Nanobody substitutions against a polymerase beta nucleotidyltransferase domain-containing protein

The binder covers a patch of loops and adjoining helical residues on its target, a polymerase beta nucleotidyltransferase domain-containing protein from Pseudomonadota.

Target sequence: MQRIDPRDREEIVRILAPLAQRHQAIVYLFGSRARGDARRTSDIDLAVRAAMPIPADTLAEAKQALEDSRVPFRVDLVDYETAASELRQAIDAEGVAWIG

Starting nanobody: QLQLVETGGGLVKPGGSLRLSCVVSGFTVDRLILAWVRQAPGKELEWVSSIRVSEGSTYYEDSVKGRFTISTDNAKNTLYLQMSSLKPEDTAVYYCARAREGNYYDISELSHWGQGTQVTVSS

The patch includes the target stretch from Glu67 to Arg74, with Arg7, Asp8, Arg40 and Thr41 nearby. Numbering is sequential along each chain, not by an antibody scheme. Substitutions are always in the binder, and the contact partners named are always the target's. All complexes here are modelled, and every outcome is a prediction rather than a measurement.

1. The first round makes Ser54→Glu in CDR2, with Arg100→Phe and Glu101→Tyr in CDR3. Ser54 has no lasting contact, Arg100 bonds to target Glu67 and lies against Arg74, and Glu101 rests on Pro72 and Phe73. What these substitutions do is boost predicted binding, and they are carried forward. Glu54 forms a salt bridge with Arg7, and Phe100 lies against Phe73 and Arg74. Tyr101 keeps a backbone hydrogen bond to Pro72 and reaches Arg40 and Thr41. Aromatic packing plausibly outweighs the lost Glu67 salt bridge, though no substitution is isolated.

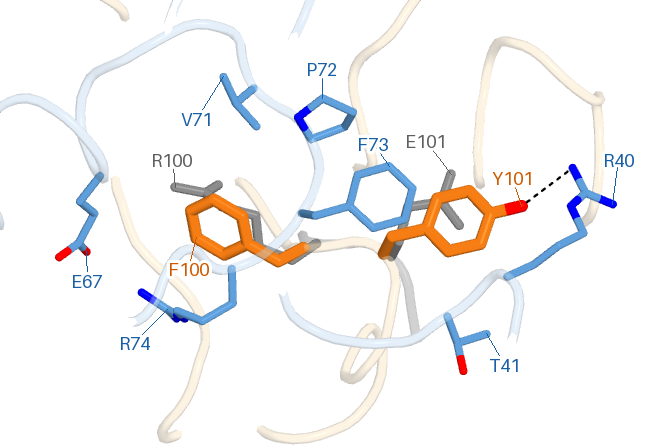
Arg100→Phe and Glu101→Tyr near target Pro72, Phe73 and Arg74, with old side chains gray, new ones orange and target residues blue. Dashes in these pictures mark polar contacts in a single prediction; the text counts only contacts that most of the models share.

2. Arg52→Ser and Gly102→Ser alter residues that graze target Thr41, while Phe100→Arg replaces the ring on Phe73 and Arg74. The combination is worth a look, because it severely impairs predicted binding. No reliable complex emerges. Returning a positive charge beside Arg74 may be part of the cost.

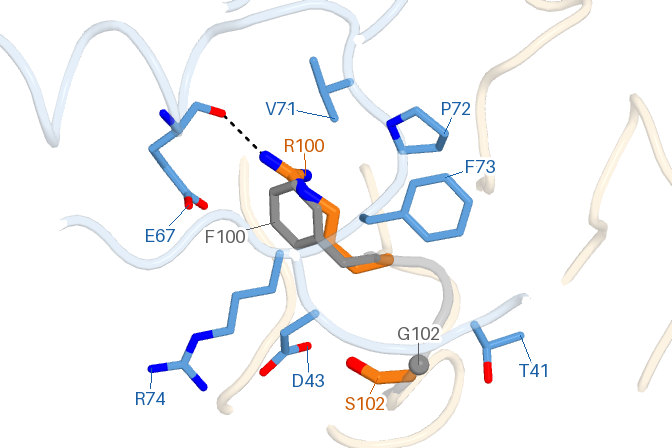
Phe100→Arg and Gly102→Ser near target Thr41, Phe73 and Arg74.

3. This round makes Ile33→Ala, Arg52→Asp and Glu55→Asp. Ile33 touches target Pro72, Arg52 grazes Thr41, and Glu55 pairs with Arg40. Computed binding shows a gain over the best design so far, and this variant becomes the base. Ala33 gives up its contact, but Asp52 and Asp55 form salt bridges with Arg40, and Glu54 switches there from Arg7. An acidic cluster around that arginine is a likely benefit, and the smaller Ala33 may let Tyr101 settle against Pro72.

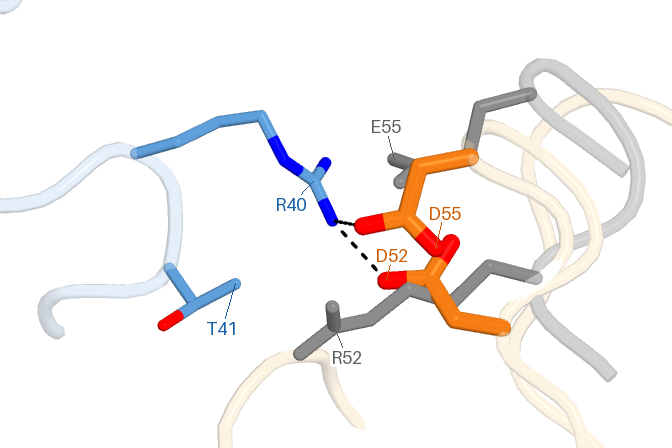
Arg52→Asp and Glu55→Asp near target Arg40 and Thr41.

4. The substitutions are Phe27→Trp, Phe100→Gln and His112→Lys. Phe27 rests on target Ser69 and Arg70, Phe100 on Glu67 and Pro72 through Arg74, and His112 hydrogen-bonds to Asp68. For this variant, the modelled interface binds far worse. Trp27 reaches Asp68 and Lys112 forms a salt bridge with it, but Gln100 only brushes Arg74, and binder Tyr101 and Glu109 lose backbone hydrogen bonds. The additions apparently cannot make up for a loosened CDR3.

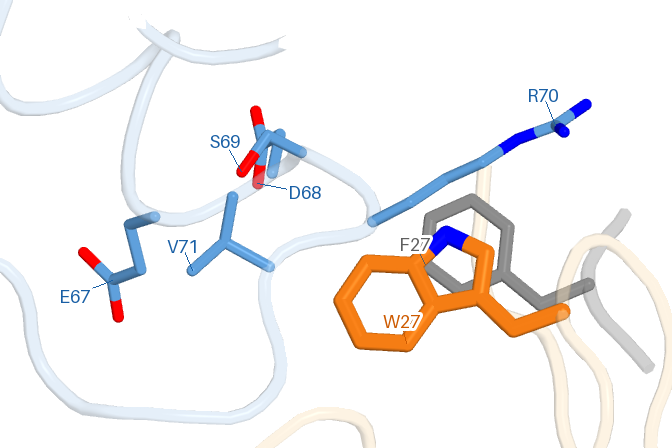
Phe27→Trp near target Asp68, Ser69 and Arg70.

5. Arg31→Lys joins Phe100→Val and Tyr101→His. Arg31 pairs with target Asp8 and leans on Arg7 and Pro72, while both rings contact Pro72 and Phe73. What this set does is sharply reduce predicted binding. The binder has no dependable placement, perhaps because the smaller CDR3 side chains cover too little nonpolar surface.

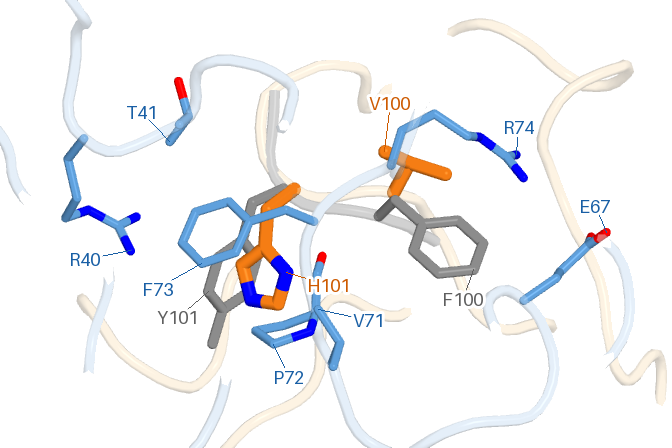
Tyr101→His and Phe100→Val, laid onto the earlier design's pose, near target Pro72 and Phe73.

6. Phe100→Glu and Tyr101→Asn replace the rings on target Pro72 and Phe73, and His112→Met replaces the partner of Asp68. These changes are of interest because they greatly impair expected binding. The new contacts cannot be assigned, but polar side chains probably suit the proline and phenylalanine poorly, and methionine cannot reproduce histidine's hydrogen bond.

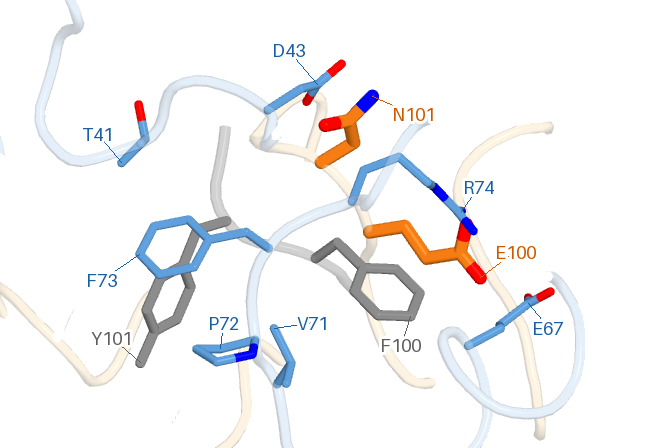
Tyr101→Asn and Phe100→Glu, laid onto the earlier design's pose, near target Pro72, Phe73 and Arg74.

7. This round makes Thr28→Pro, Asp52→Ser and Phe100→Tyr. Thr28 has no regular partner, Asp52 pairs with target Arg40, and Phe100 contacts Glu67 and Pro72 through Arg74. Predicted binding shows a large loss relative to the best design so far. Pro28 and Ser52 make no persistent contact. Tyr100 stays on Phe73 and Arg74 and hydrogen-bonds to the Glu67 backbone, but no longer lies against Pro72. The missing salt bridge, altered packing or a stiffer CDR1 could each contribute.

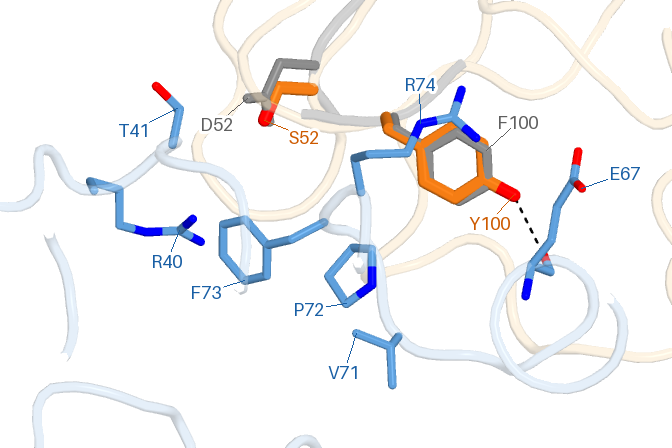
Phe100→Tyr and Asp52→Ser near target Arg40, Glu67 and Phe73.

8. Arg31→Tyr, Glu54→Gln and Glu109→Tyr change the residues paired with target Asp8, Arg40 and Arg74, respectively. This variant is predicted to bind much worse. Its position on the target is uncertain. Each substitution removes a charge, which suggests that these salt bridges matter collectively.

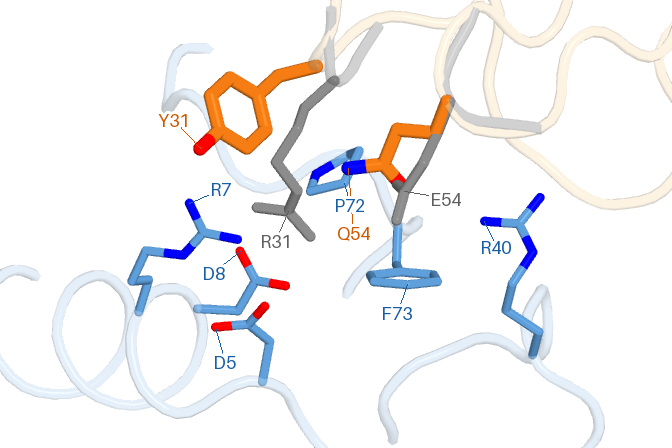
Arg31→Tyr and Glu54→Gln, laid onto the earlier design's pose, near target Arg7, Asp8 and Arg40.

9. The substitutions are Glu54→Asp, Arg98→His and Tyr101→Ile. Glu54 pairs with target Arg40, Arg98 hydrogen-bonds to the backbone of Glu67, Ser69 and Val71, and Tyr101 covers Thr41, Pro72 and Phe73. Their effect, basically, is to cut computed binding steeply. No trustworthy arrangement is found. Histidine likely lacks the reach and hydrogen-bond donors that let arginine span that backbone, and isoleucine offers no flat ring.

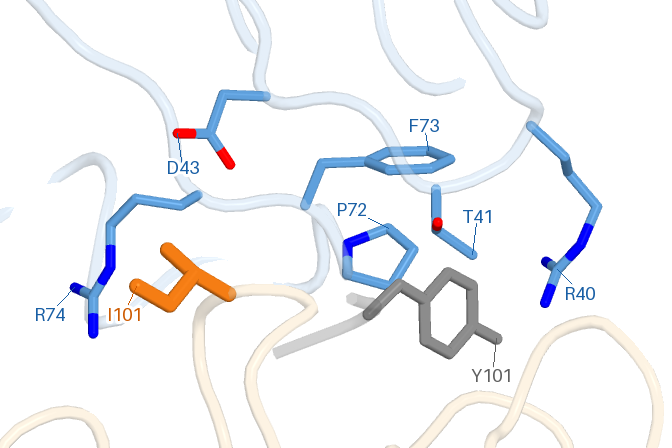
Tyr101→Ile, laid onto the earlier design's pose, near target Thr41, Pro72 and Phe73.

10. Phe27→Asp, Arg98→Lys and Tyr101→Ser alter the ring on target Ser69 and Arg70, the backbone-binding arginine, and the ring on Pro72 and Phe73. The set deserves a look, because it strongly impairs modelled binding. The geometry is unresolved. Losing both rings probably costs packing, and lysine keeps arginine's charge without its broad hydrogen-bonding head.

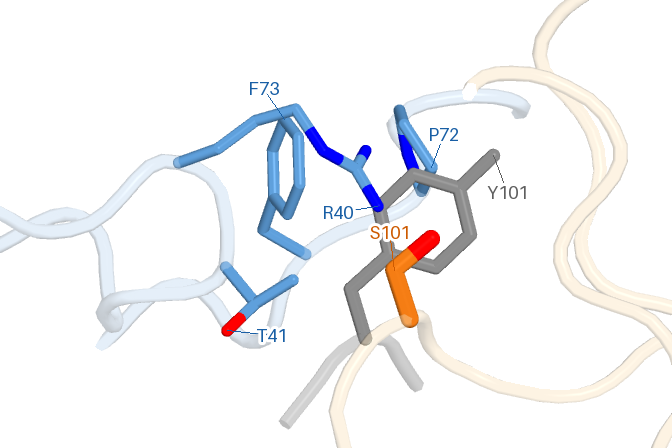
Tyr101→Ser near target Thr41, Pro72 and Phe73.

11. This round makes Arg31→Lys, Glu109→Asp and Ser111→Glu. Arg31 pairs with target Asp8, Glu109 pairs with Arg74, and Ser111 skims Glu67. When binding is computed, the result falls far below the best design so far. There is no reliable complex to explain why. The shorter Lys31 and Asp109 may miss their partners, or Glu111 may repel Glu67.

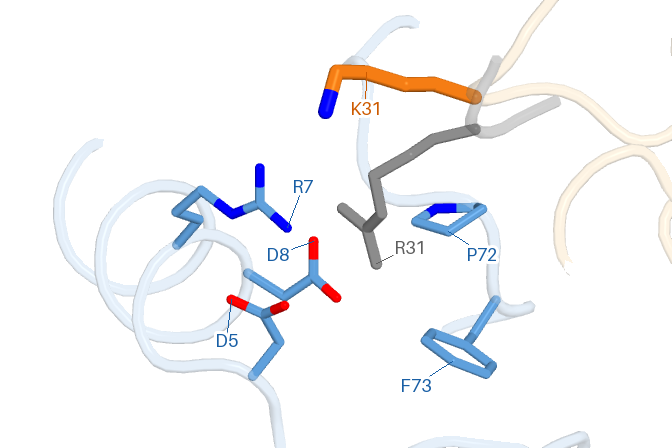
Arg31→Lys, laid onto the earlier design's pose, near target Arg7, Asp8 and Pro72.

12. Glu54→Asp, Phe100→Tyr and Gly102→Val change a partner of target Arg40, the ring across Pro72 through Arg74, and a glycine just touching Thr41. For this variant, the predicted interface binds far worse. Its contacts remain uncertain. Tyr100 also appears in round 7, so its hydroxyl may fit poorly, but valine could equally distort the loop.

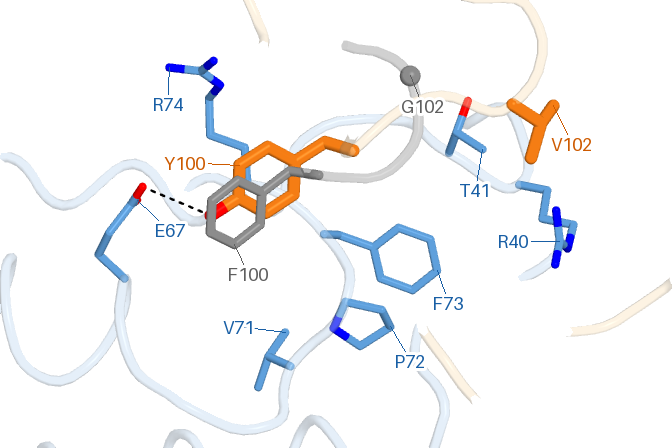
Phe100→Tyr and Gly102→Val near target Thr41, Glu67 and Phe73.

13. Arg31→Lys, Arg98→His and His112→Tyr replace the partners of target Asp8, the backbone around Ser69, and Asp68, respectively. What they do is greatly reduce expected binding. The model cannot place the binder with confidence, possibly because the hydrogen bonds along this edge depend on side-chain length and shape.

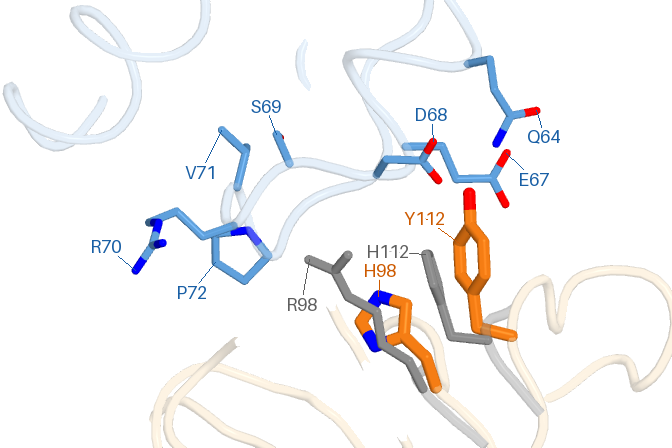
Arg98→His and His112→Tyr, laid onto the earlier design's pose, near target Glu67, Asp68 and Ser69.

14. The substitutions are Glu54→Lys, Asp55→Trp and Gly102→Asn. Both acids pair with target Arg40, and the glycine grazes Thr41. This combination is notable because it heavily impairs predicted binding. No clear binding mode results. Dismantling most of the acidic cluster and adding a positive charge near Arg40 is a plausible cause.

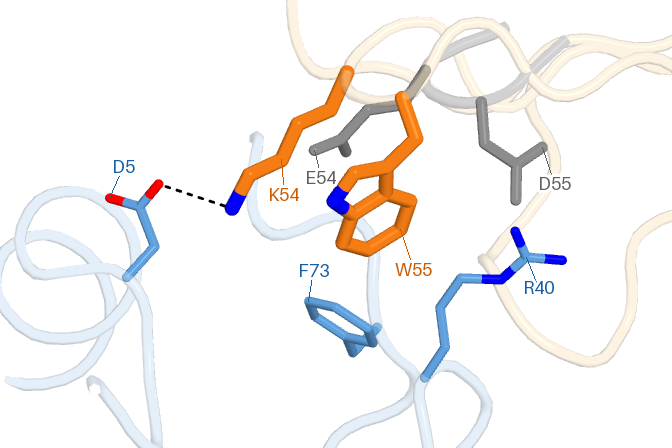
Asp55→Trp and Glu54→Lys near target Asp5, Arg40 and Phe73.

15. Phe27→Tyr, Arg98→His and Phe100→Leu all change residues that contact the target's Glu67 to Arg74 stretch. Modelled binding shows a large loss against the best design so far, with no dependable view of the contacts. Leucine may be a poor stand-in for a ring, though His98, shared with rounds 9 and 13, is just as suspect.

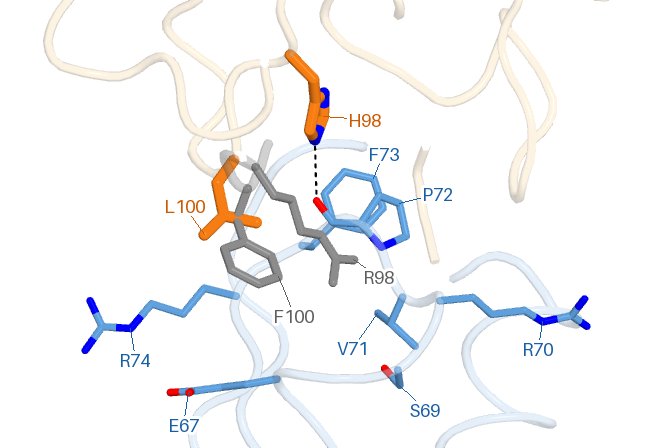
Phe100→Leu and Arg98→His near target Glu67, Val71 and Phe73.

16. Asp55→Glu restores an original partner of target Arg40, Phe100→Val shrinks the side chain on Pro72 through Arg74, and Gly102→Thr adds bulk beside Thr41. The variant is expected to bind much worse, and its placement is unclear. Glu55 pairs with Arg40 in the round 1 design, so the CDR3 substitutions seem the likelier cause.

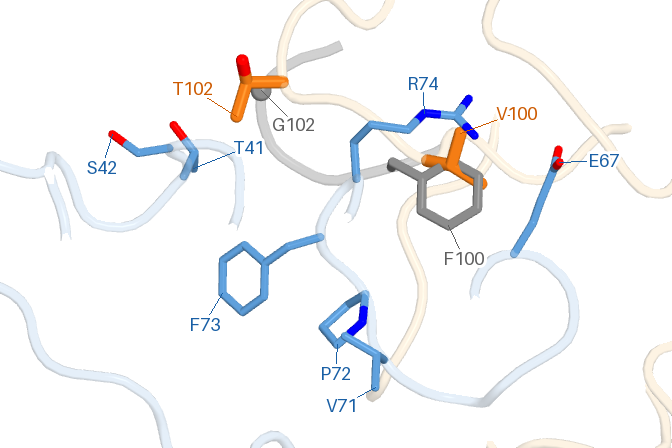
Phe100→Val and Gly102→Thr, laid onto the earlier design's pose, near target Thr41, Phe73 and Arg74.

17. This round makes Arg31→Glu, Glu54→Phe and Asn103→Thr. Arg31 pairs with target Asp8, Glu54 pairs with Arg40, and Asn103 lightly touches Asp43 and Arg74. What these substitutions do is reduce predicted binding drastically. No convincing complex forms in the model. Glu31 probably repels Asp8, and Phe54 cannot supply a salt bridge.

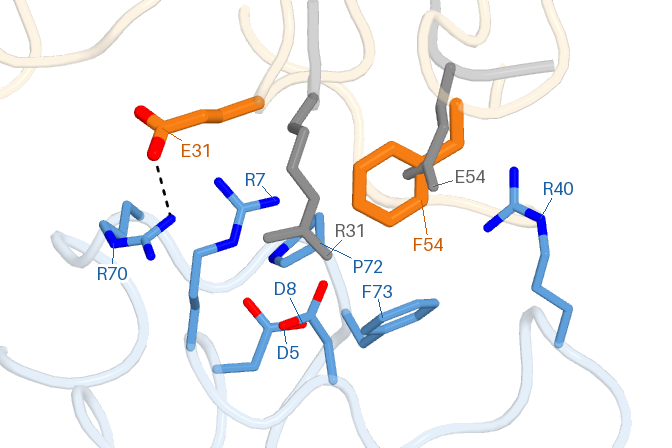
Arg31→Glu and Glu54→Phe near target Arg7, Asp8 and Arg40.

The best design overall comes from round 3: QLQLVETGGGLVKPGGSLRLSCVVSGFTVDRLALAWVRQAPGKELEWVSSIDVEDGSTYYEDSVKGRFTISTDNAKNTLYLQMSSLKPEDTAVYYCARAFYGNYYDISELSHWGQGTQVTVSS

It carries Ile33→Ala, Arg52→Asp, Ser54→Glu, Glu55→Asp, Arg100→Phe and Glu101→Tyr. It is predicted to bind far better than the starting nanobody, with moderate confidence in the modelled interface.

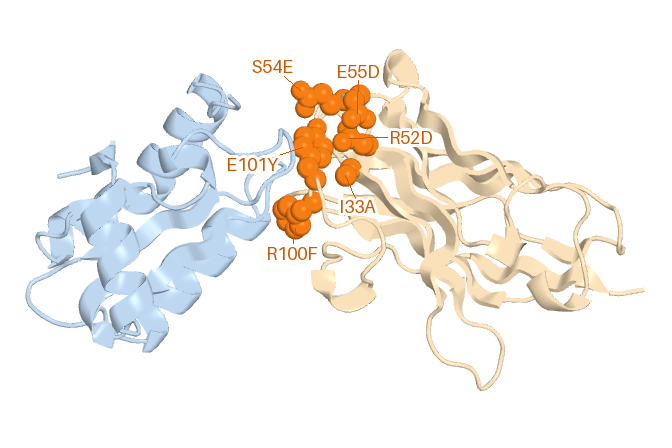
The whole final complex, with the target pale blue, the binder pale orange and side chains that differ from the start as orange spheres.

Because every round changes several residues, the preferences of single positions are inferences. The predictions favor an aromatic centre in CDR3, with Phe100 and Tyr101 covering target Pro72 and Phe73 and the Tyr101 backbone bonded to Pro72. They also favor an acidic CDR2, with Asp52, Glu54 and Asp55 gathered around target Arg40. Around these, binder Arg98 supplies hydrogen bonds to the target backbone, Phe27 lays a ring on Ser69 and Arg70, Arg31 pairs with Asp8, Glu109 pairs with Arg74, and His112 hydrogen-bonds to Asp68.

The predictions disfavor combinations that put smaller or more polar residues at binder positions 100 and 101, strip negative charge from CDR2, or add a side chain at Gly102. Even conservative swaps, such as lysine at 31 or 98, tyrosine at 100 and aspartate at 54 or 109, appear only in variants predicted to bind far worse. This surface seems to want matching reach and shape as well as matching charge.